A helical minibinder against a MarR family regulator

A methionine sits in the middle of the chosen site on this bacterial MarR family transcriptional regulator, its flexible, nonpolar side chain flanked in sequence by two arginines. The binder is a helical miniprotein of 69 residues. None of the binders here has been made or assayed, and all structures and outcomes are computed.

Target sequence: MKYSIPTAANDPAVAAYVKLIRTAEALHAEVTRGLTAEGLTASQFSTLKVLRMRGPLPQRDIANYLLKTGANVTMVVDNLESRELVKRTRDTADRRIVTVSLTPEGERLFDLVYPPHLERIRLAMKGLDEEGCGDLTSLLSQLHTTIAEPLCVATGTEEPLVLRTAS

Starting binder: MTQKERFERFDRGLREYVKDYGLSNDQIDEIRDNLFEAYLFFGDEAFYKAAKINGFSRKEASALLKFAK

Predicted complex (target, then binder):
């Protein structure tokens, strides 16, 4: 008896993985195209969003927030600062801490672009009805739990999943 | 109250309210962000809708909304 190598043609898990990745890439491209038309990269938008929701944050906390995107936080914040959308302030008590905050223009821009951004997501998801979106969310949450749980042994691993809920 | 203070107040209120619900920190973080965004950008009725999707009754949502205001 010969063992078959799992492929997208013969293994439901491999097929599901391939479809998930290709669909996620298509959705991301569609939604990101709208942000580009508004003059923002996905990482710039995410930075404005977290500051809009949480208020001023240390730059290192923004770096942690952007970690899975691969974006360089210094470059993202530099760009936003050069556009006067954010400002940096060095903490007087601990000069190693650089706090980033939205300017009034940064807040105005985010509030302007966010509702259309959500609408683009809604439209991109229109192939699923409310029940379909709910079923998809449930399946992805189940899968995410098993992937996102790091090995928590004597290595000192801390809040392993905090960054994944911020987007 | 500053935006930072509003967020932190909601975060603390939510965590205390659901402390015995058996939720992970990631689940609580996700609920917090979804509910706070709904209120911040779209107001009370959006908050109630988001709360319902996350399994809260109208009474529970009403109590949680006070932390966001």
């Amino acid at each position: 008896m010969k063992y078959s190598i799992p492929t997208a043609a013969n293994d439901p898990a491999v097929a599901a993985y391939v479809k998930l990745i290709r669909t996620a890439e298509a959705l991301h491209a569609e939604v990101t195209r709208g942000l580009t038309a508004e003059g923002l990269t996905a990482s710039q938008f995410s930075t404005l969003k977290v500051l809009r929701m949480r208020g001023p944050l240390p730059q290192r906390d923004i770096a942690n927030y952007l970690l899975k995107t691969g974006a360089n936080v210094t470059m993202v914040v530099d760009n936003l600062e050069s556009r006067e959308l954010v400002k940096r302030t060095r903490d007087t008590a601990d000069r190693r801490i650089v706090t980033v905050s939205l300017t009034p223009e940064g807040e105005r821009l985010f509030d302007l672009v966010y509702p259309p951004h959500l609408e683009r997501i809604r439209l991109a998801m229109k192939g699923l009805d409310e029940e379909g979106c709910g079923d998809l969310t449930s399946l992805l949450s189940q899968l995410h739990t098993t992937i996102a749980e790091p090995l928590c042994v004597a290595t000192g691993t801390e809040e392993p999943l905090v960054l994944r809920t911020a987007s | 109250m500053t935006q930072k203070e509003r967020f932190e107040r909601f975060d603390r209120g939510l965590r205390e309210y659901v402390k015995d619900y058996g939720l992970s920190n990631d689940q609580i973080d996700e609920i917090r962000d979804n509910l706070f965004e709904a209120y911040l950008f779209f107001g009370d009725e959006a908050f109630y809708k988001a709360a319902k999707i996350n399994g809260f009754s109208r009474k529970e949502a009403s109590a949680l909304l006070k932390f966001a205001k």

The methionine is the target's Met53, on a helix with Lys49, Arg52 and Arg54. Phe110, Tyr114 and Leu118 form a neighbouring helical patch. The binder meets these surfaces mainly with its second helix, assisted by Gln3 and Phe7 of the first. Each design is made from, and compared with, the best so far, called the working design. Replacements always refer to the binder.

The first design combines K4Y and F41W. Lys4 grazes the target around Gly55, while Phe41 packs against the target's Arg52, Phe110 and Tyr114. The pair is predicted to be deleterious. No reliable pose emerges, so crowding by the larger tryptophan is only a possibility.

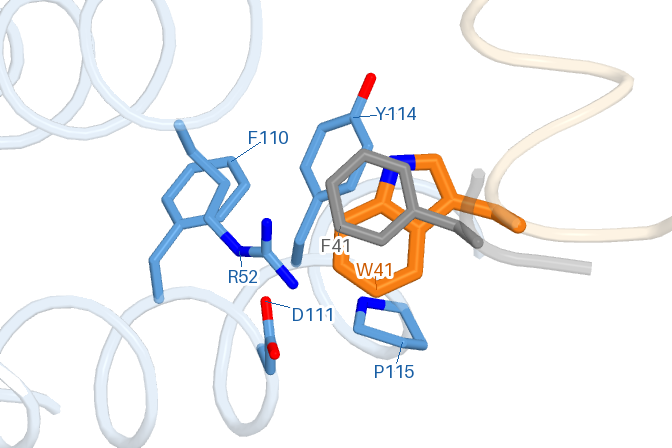
F41W beside the target's Arg52, Phe110 and Tyr114, with the old side chain gray, the new one orange and target residues blue. Dashes in these pictures mark polar contacts in a single prediction; only those that persist from model to model count as bonds in the text.

F42Q replaces a phenylalanine that rests on the target's Leu118. It is predicted to stabilize the complex and enters the working design. Glutamine keeps that contact, and the binder shifts, bringing its Gln3 and Phe41 against the target's Met53. A slimmer, polar side chain may let the helix settle more comfortably.

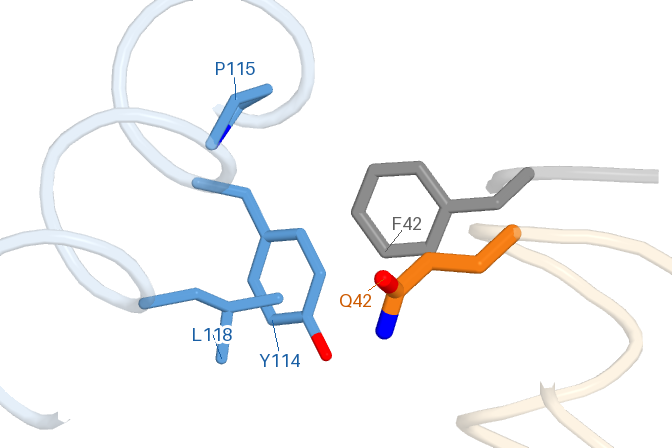
F42Q with the target's Tyr114, Pro115 and Leu118.

F36L and Q42S alter residues lying on the target's Met53 and Leu118, respectively. This design comes out behind in the prediction. Leucine only brushes the methionine, serine makes no lasting contact, and the binder's Gln3 loses its hydrogen bond to the Met53 backbone. Both new side chains may lack reach.

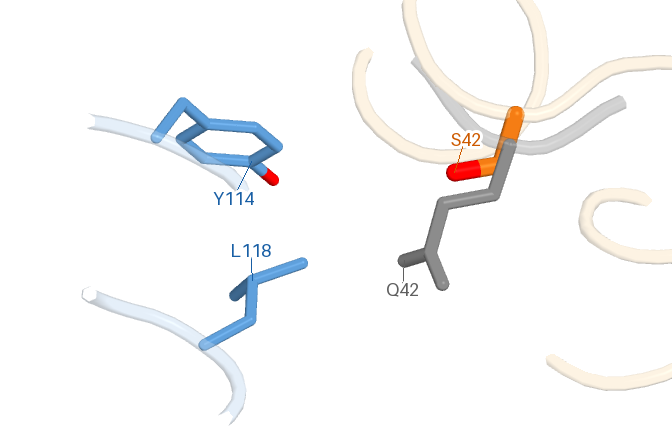
Q42S with the target's Tyr114 and Leu118.

K4R, F7M, E37D and Q42T come together. Lys4 and Phe7 lie by the target's Arg54, and Gln42 on its Leu118. The binder's Glu37 packs on the target's Met53, forms a salt bridge with Lys49 and hydrogen-bonds to Tyr114. The set is predicted to be strongly deleterious. The pose is uncertain, but aspartate, one carbon shorter, may fail to span glutamate's partners.

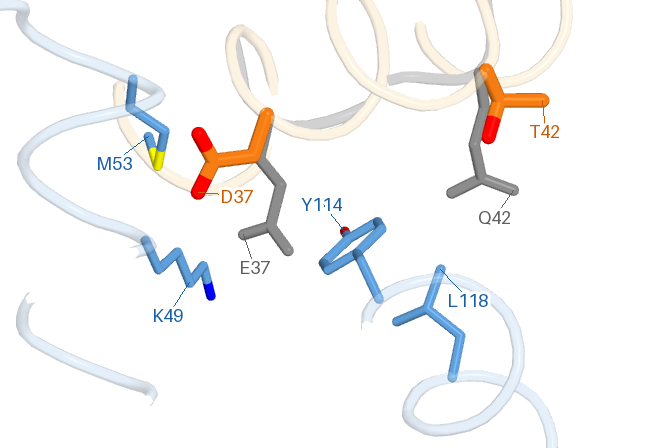
E37D and Q42T laid onto the earlier pose, with the target's Lys49, Met53, Tyr114 and Leu118.

F7Y adds a hydroxyl to the ring on the target's Arg54, while E37Y replaces the partner of its Lys49 and Tyr114. Together they are predicted to destabilize the complex greatly. No dependable placement is found, and the missing negative charge is a plausible cause.

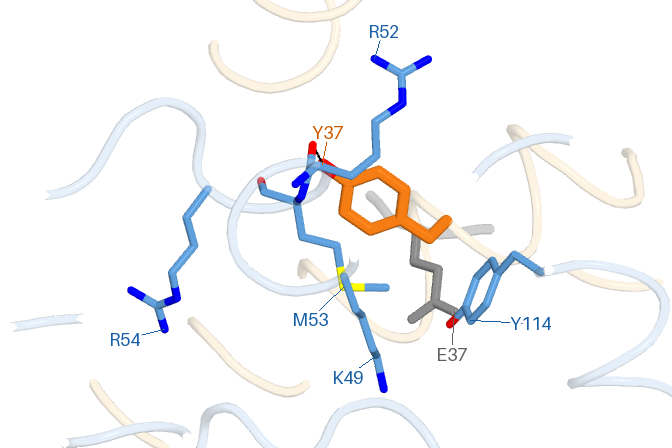
E37Y with the target's Lys49, Met53 and Tyr114.

F41L is paired with K69Q. Phe41 now touches the target's Arg52, Met53, Phe110 and Tyr114, whereas the terminal Lys69 has no steady partner. The prediction puts this design far behind. In a shifted pose, leucine retains only Met53 and Tyr114, suggesting poorer coverage of the patch.

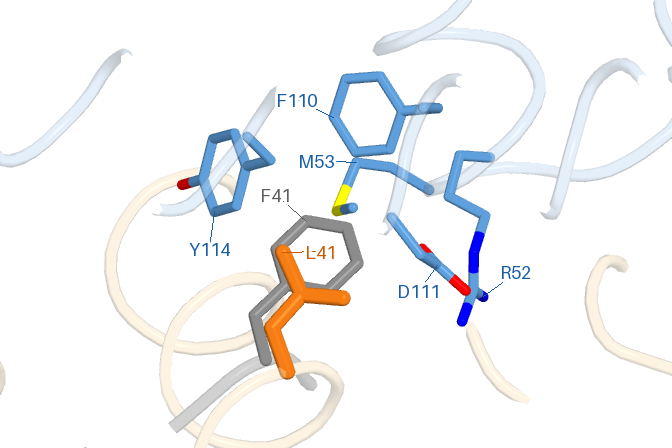
F41L with the target's Arg52, Met53, Phe110 and Tyr114.

F36I and F41V exchange the ring on the target's Met53 and the ring on its aromatic patch. The combination is predicted to be highly deleterious, and it yields no trustworthy pose. Both new residues are smaller and branch at the beta carbon, which may weaken packing and the helix itself.

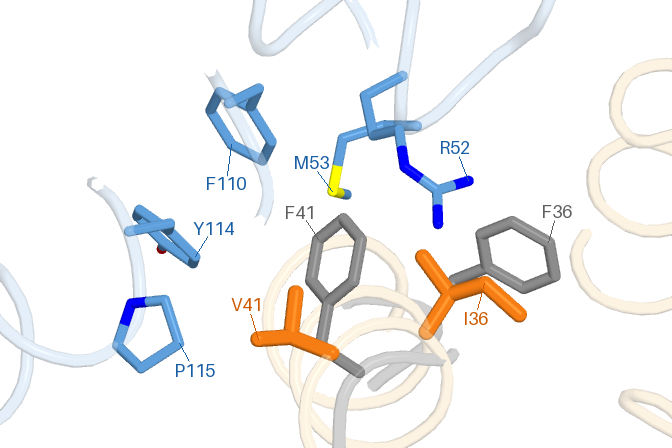
F41V and F36I with the target's Arg52, Met53, Phe110 and Tyr114.

F41L alone changes the residue spanning the target's Arg52, Met53, Phe110 and Tyr114. It is predicted to destabilize the complex, though less than with K69Q. Leucine keeps these contacts except Met53, perhaps burying less surface than the ring. The contacts do not explain how the terminal lysine could matter.

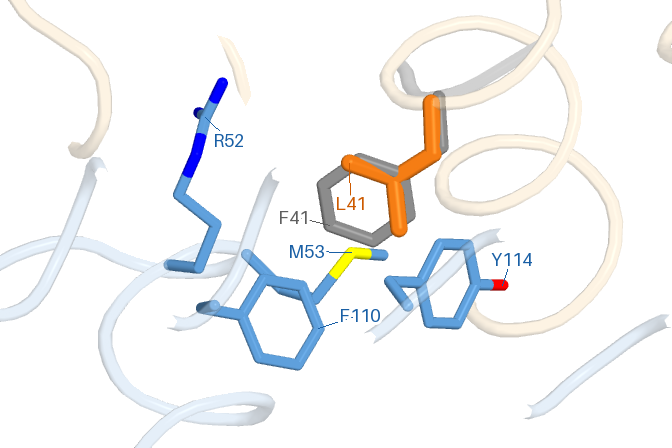
F41L with the target's Arg52, Phe110 and Tyr114.

Y39A now accompanies F41L at that same patch; Tyr39 has no stable contact with the target. The pair is predicted to be beneficial, and both join the working design. Leu41 packs on the target's Arg52, Phe110 and Tyr114, and the binder's Gln42 gains packing and a hydrogen bond with Tyr114. Since F41L alone falls behind, Y39A makes the difference in this setting. Alanine touches no target residue, so it presumably acts by letting the helix reseat.

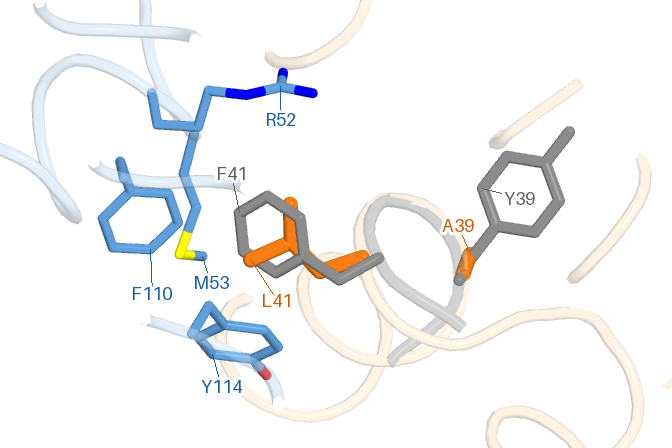
F41L and Y39A with the target's Arg52, Met53, Phe110 and Tyr114.

E16N and N25K change residues with no persistent target partner. They are predicted to be about neutral and are not retained. The new side chains also stay clear, which probably explains why the added positive charge matters little.

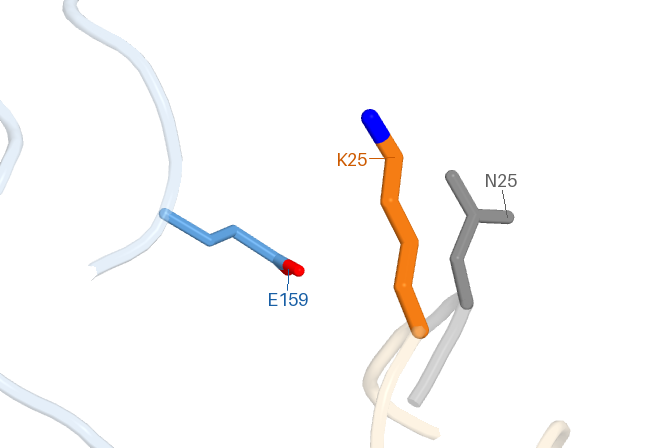
N25K with the target's Glu159.

F7A, Y21E, L23Q and Q27W form the next design. Phe7 packs on the target's Arg54, Tyr21 and Leu23 skim its C-terminal tail, and Gln27 has no steady partner. The design comes out behind in the prediction. Trp27 packs on the target's Leu140, Ser141 and His144 and makes hydrogen bonds there, but Ala7 scarcely reaches Arg54 and the tail contacts disappear. The new patch apparently cannot offset the other changes.

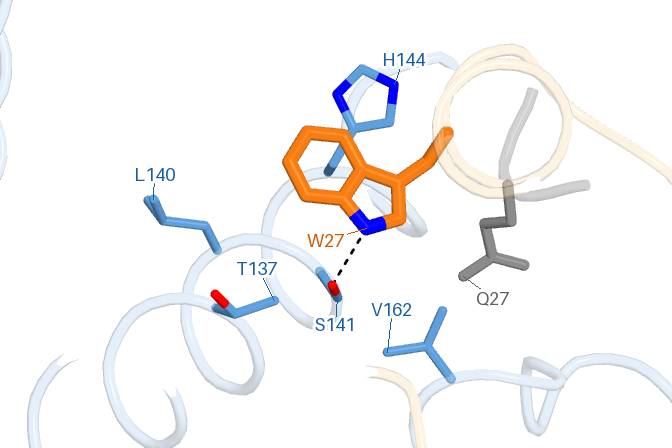
Q27W, with the old binder laid onto the new pose, beside the target's Leu140, Ser141 and His144.

F36V changes only the ring on the target's Met53. It is predicted to destabilize the complex severely. Valine still touches the methionine, but the binder moves: its Leu40 leaves Met53 and its Leu41 trades the target's Arg52 for Met53. A broad aromatic face, well suited to methionine's polarizable sulfur, seems to keep the helix in position.

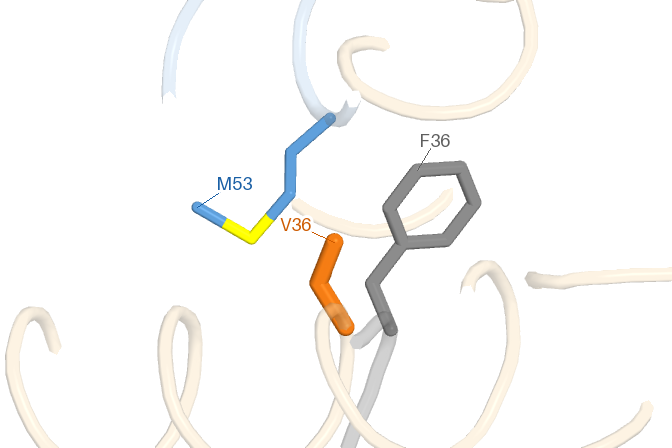
F36V with the target's Met53.

Y17F, Y21R, N25K and L64I are introduced together. Of the old residues, only Tyr21 touches the target, lightly, at its tail. The set comes out ahead in the prediction and becomes part of the working design. None of the new residues makes steady contact, although the binder's Gln3 now packs on the target's Arg54. The effect is probably indirect and cannot be assigned to one replacement.

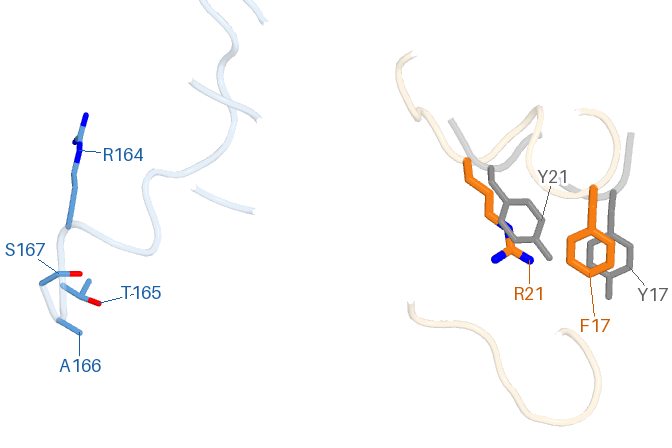
Y21R and Y17F with the target's tail from Arg164 to Ser167.

R32E reverses a positive charge near the target's Arg54, and E37Q neutralizes the partner of its Lys49. The pair is predicted to be strongly deleterious. With no credible pose, the cause is uncertain, but losing the salt bridge may outweigh any relief of repulsion.

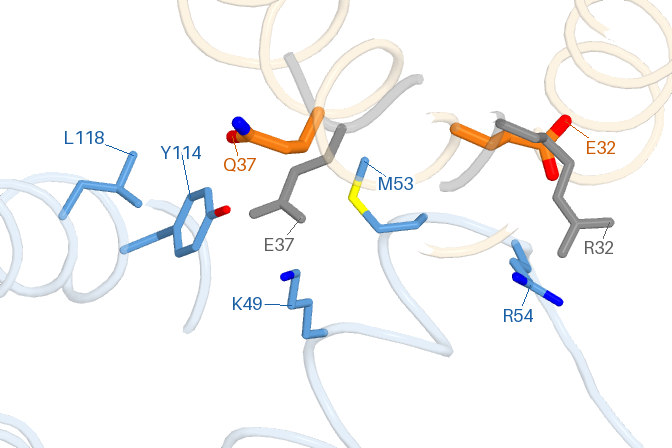
E37Q and R32E with the target's Lys49, Met53, Arg54 and Tyr114.

K4L, E37D, L41E and Q42T alter a residue grazing the target's Arg54 and Gly55, along with the binder residues gathered around its Tyr114. This design falls far behind in the prediction and cannot be placed with confidence. Shortened polar side chains and a charge against the aromatic patch could both contribute.

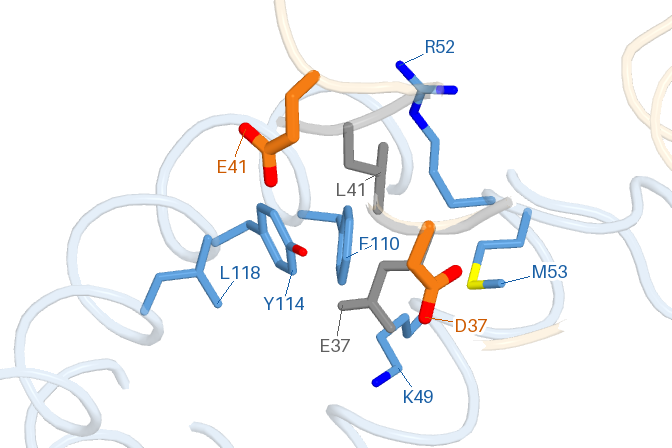
E37D and L41E laid onto the earlier pose, with the target's Lys49, Arg52, Phe110 and Tyr114.

R32Q removes the positive charge near the target's Arg54, while F36M replaces the ring on its Met53. A large destabilization of the complex is predicted. Met36 keeps the contact and Gln32 makes none, but the pose shifts and the binder's Asp33 loses a salt bridge with Arg54. A flexible chain may position the helix less well than a ring.

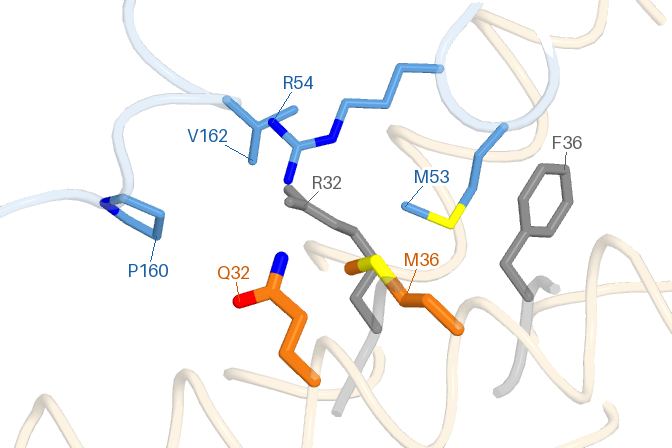
F36M and R32Q with the target's Met53 and Arg54.

F36L and E37T change adjacent residues on the target's Met53, the second also bonded to its Lys49 and Tyr114. They are predicted to be severely deleterious. No reliable pose results, plausibly because ring and carboxylate are lost together.

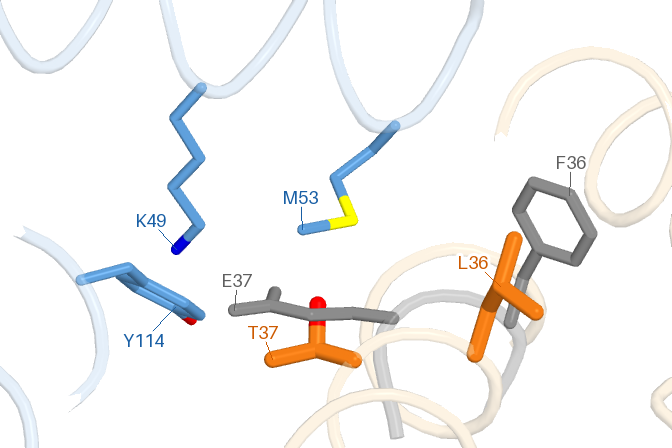
E37T and F36L with the target's Lys49, Met53 and Tyr114.

I53A and N54H lie in the binder's third helix, where Ile53 packs on the target's Thr137 and Asn54 has no regular partner. The pair is predicted to be beneficial and is carried forward. Neither new residue holds a target contact, and the binder's Gln3 leaves the target's Arg54, so the contacts do not explain the gain.

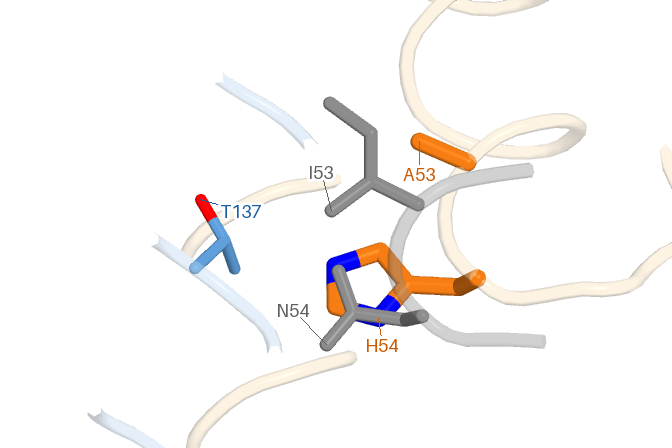
I53A and N54H with the target's Thr137.

This design is the best overall, far ahead of the start in the prediction and with a confidently modelled interface. It carries Y17F, Y21R, N25K, Y39A, L41 from F41L, F42Q, I53A, N54H and L64I.

Final binder: MTQKERFERFDRGLREFVKDRGLSKDQIDEIRDNLFEAALLQGDEAFYKAAKAHGFSRKEASAILKFAK

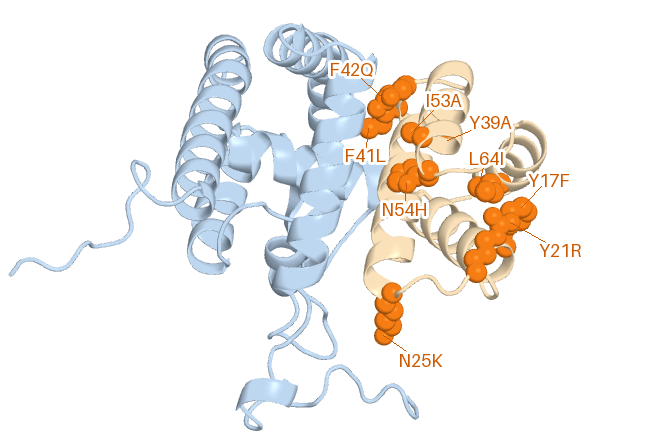
The final complex, with the target pale blue, the binder pale orange and side chains that differ from the start as orange spheres.

The predictions favor a helix that presents phenylalanine at binder position 36 to the target's Met53, and glutamate at 37 to its Lys49 and Tyr114. Every design altering either falls behind, although only position 36 is tested alone. Position 41 suits a nonpolar side chain against the target's Arg52, Phe110 and Tyr114, with leucine favored when alanine occupies 39. At 42, glutamine can both pack on the target's Leu118 and hydrogen-bond to Tyr114. The binder's Gln3 and Leu40 on Met53, and its Phe7 and Asp33 on Arg54, complete the modelled interface, though none is varied singly.

The predictions argue against smaller or more flexible residues at 36 and, less directly, against shortening or neutralizing 37, shortening 42, or placing a charge or tryptophan at 41. They also favor exploring positions outside the interface, where replacements can improve the computed complex without adding a contact of their own.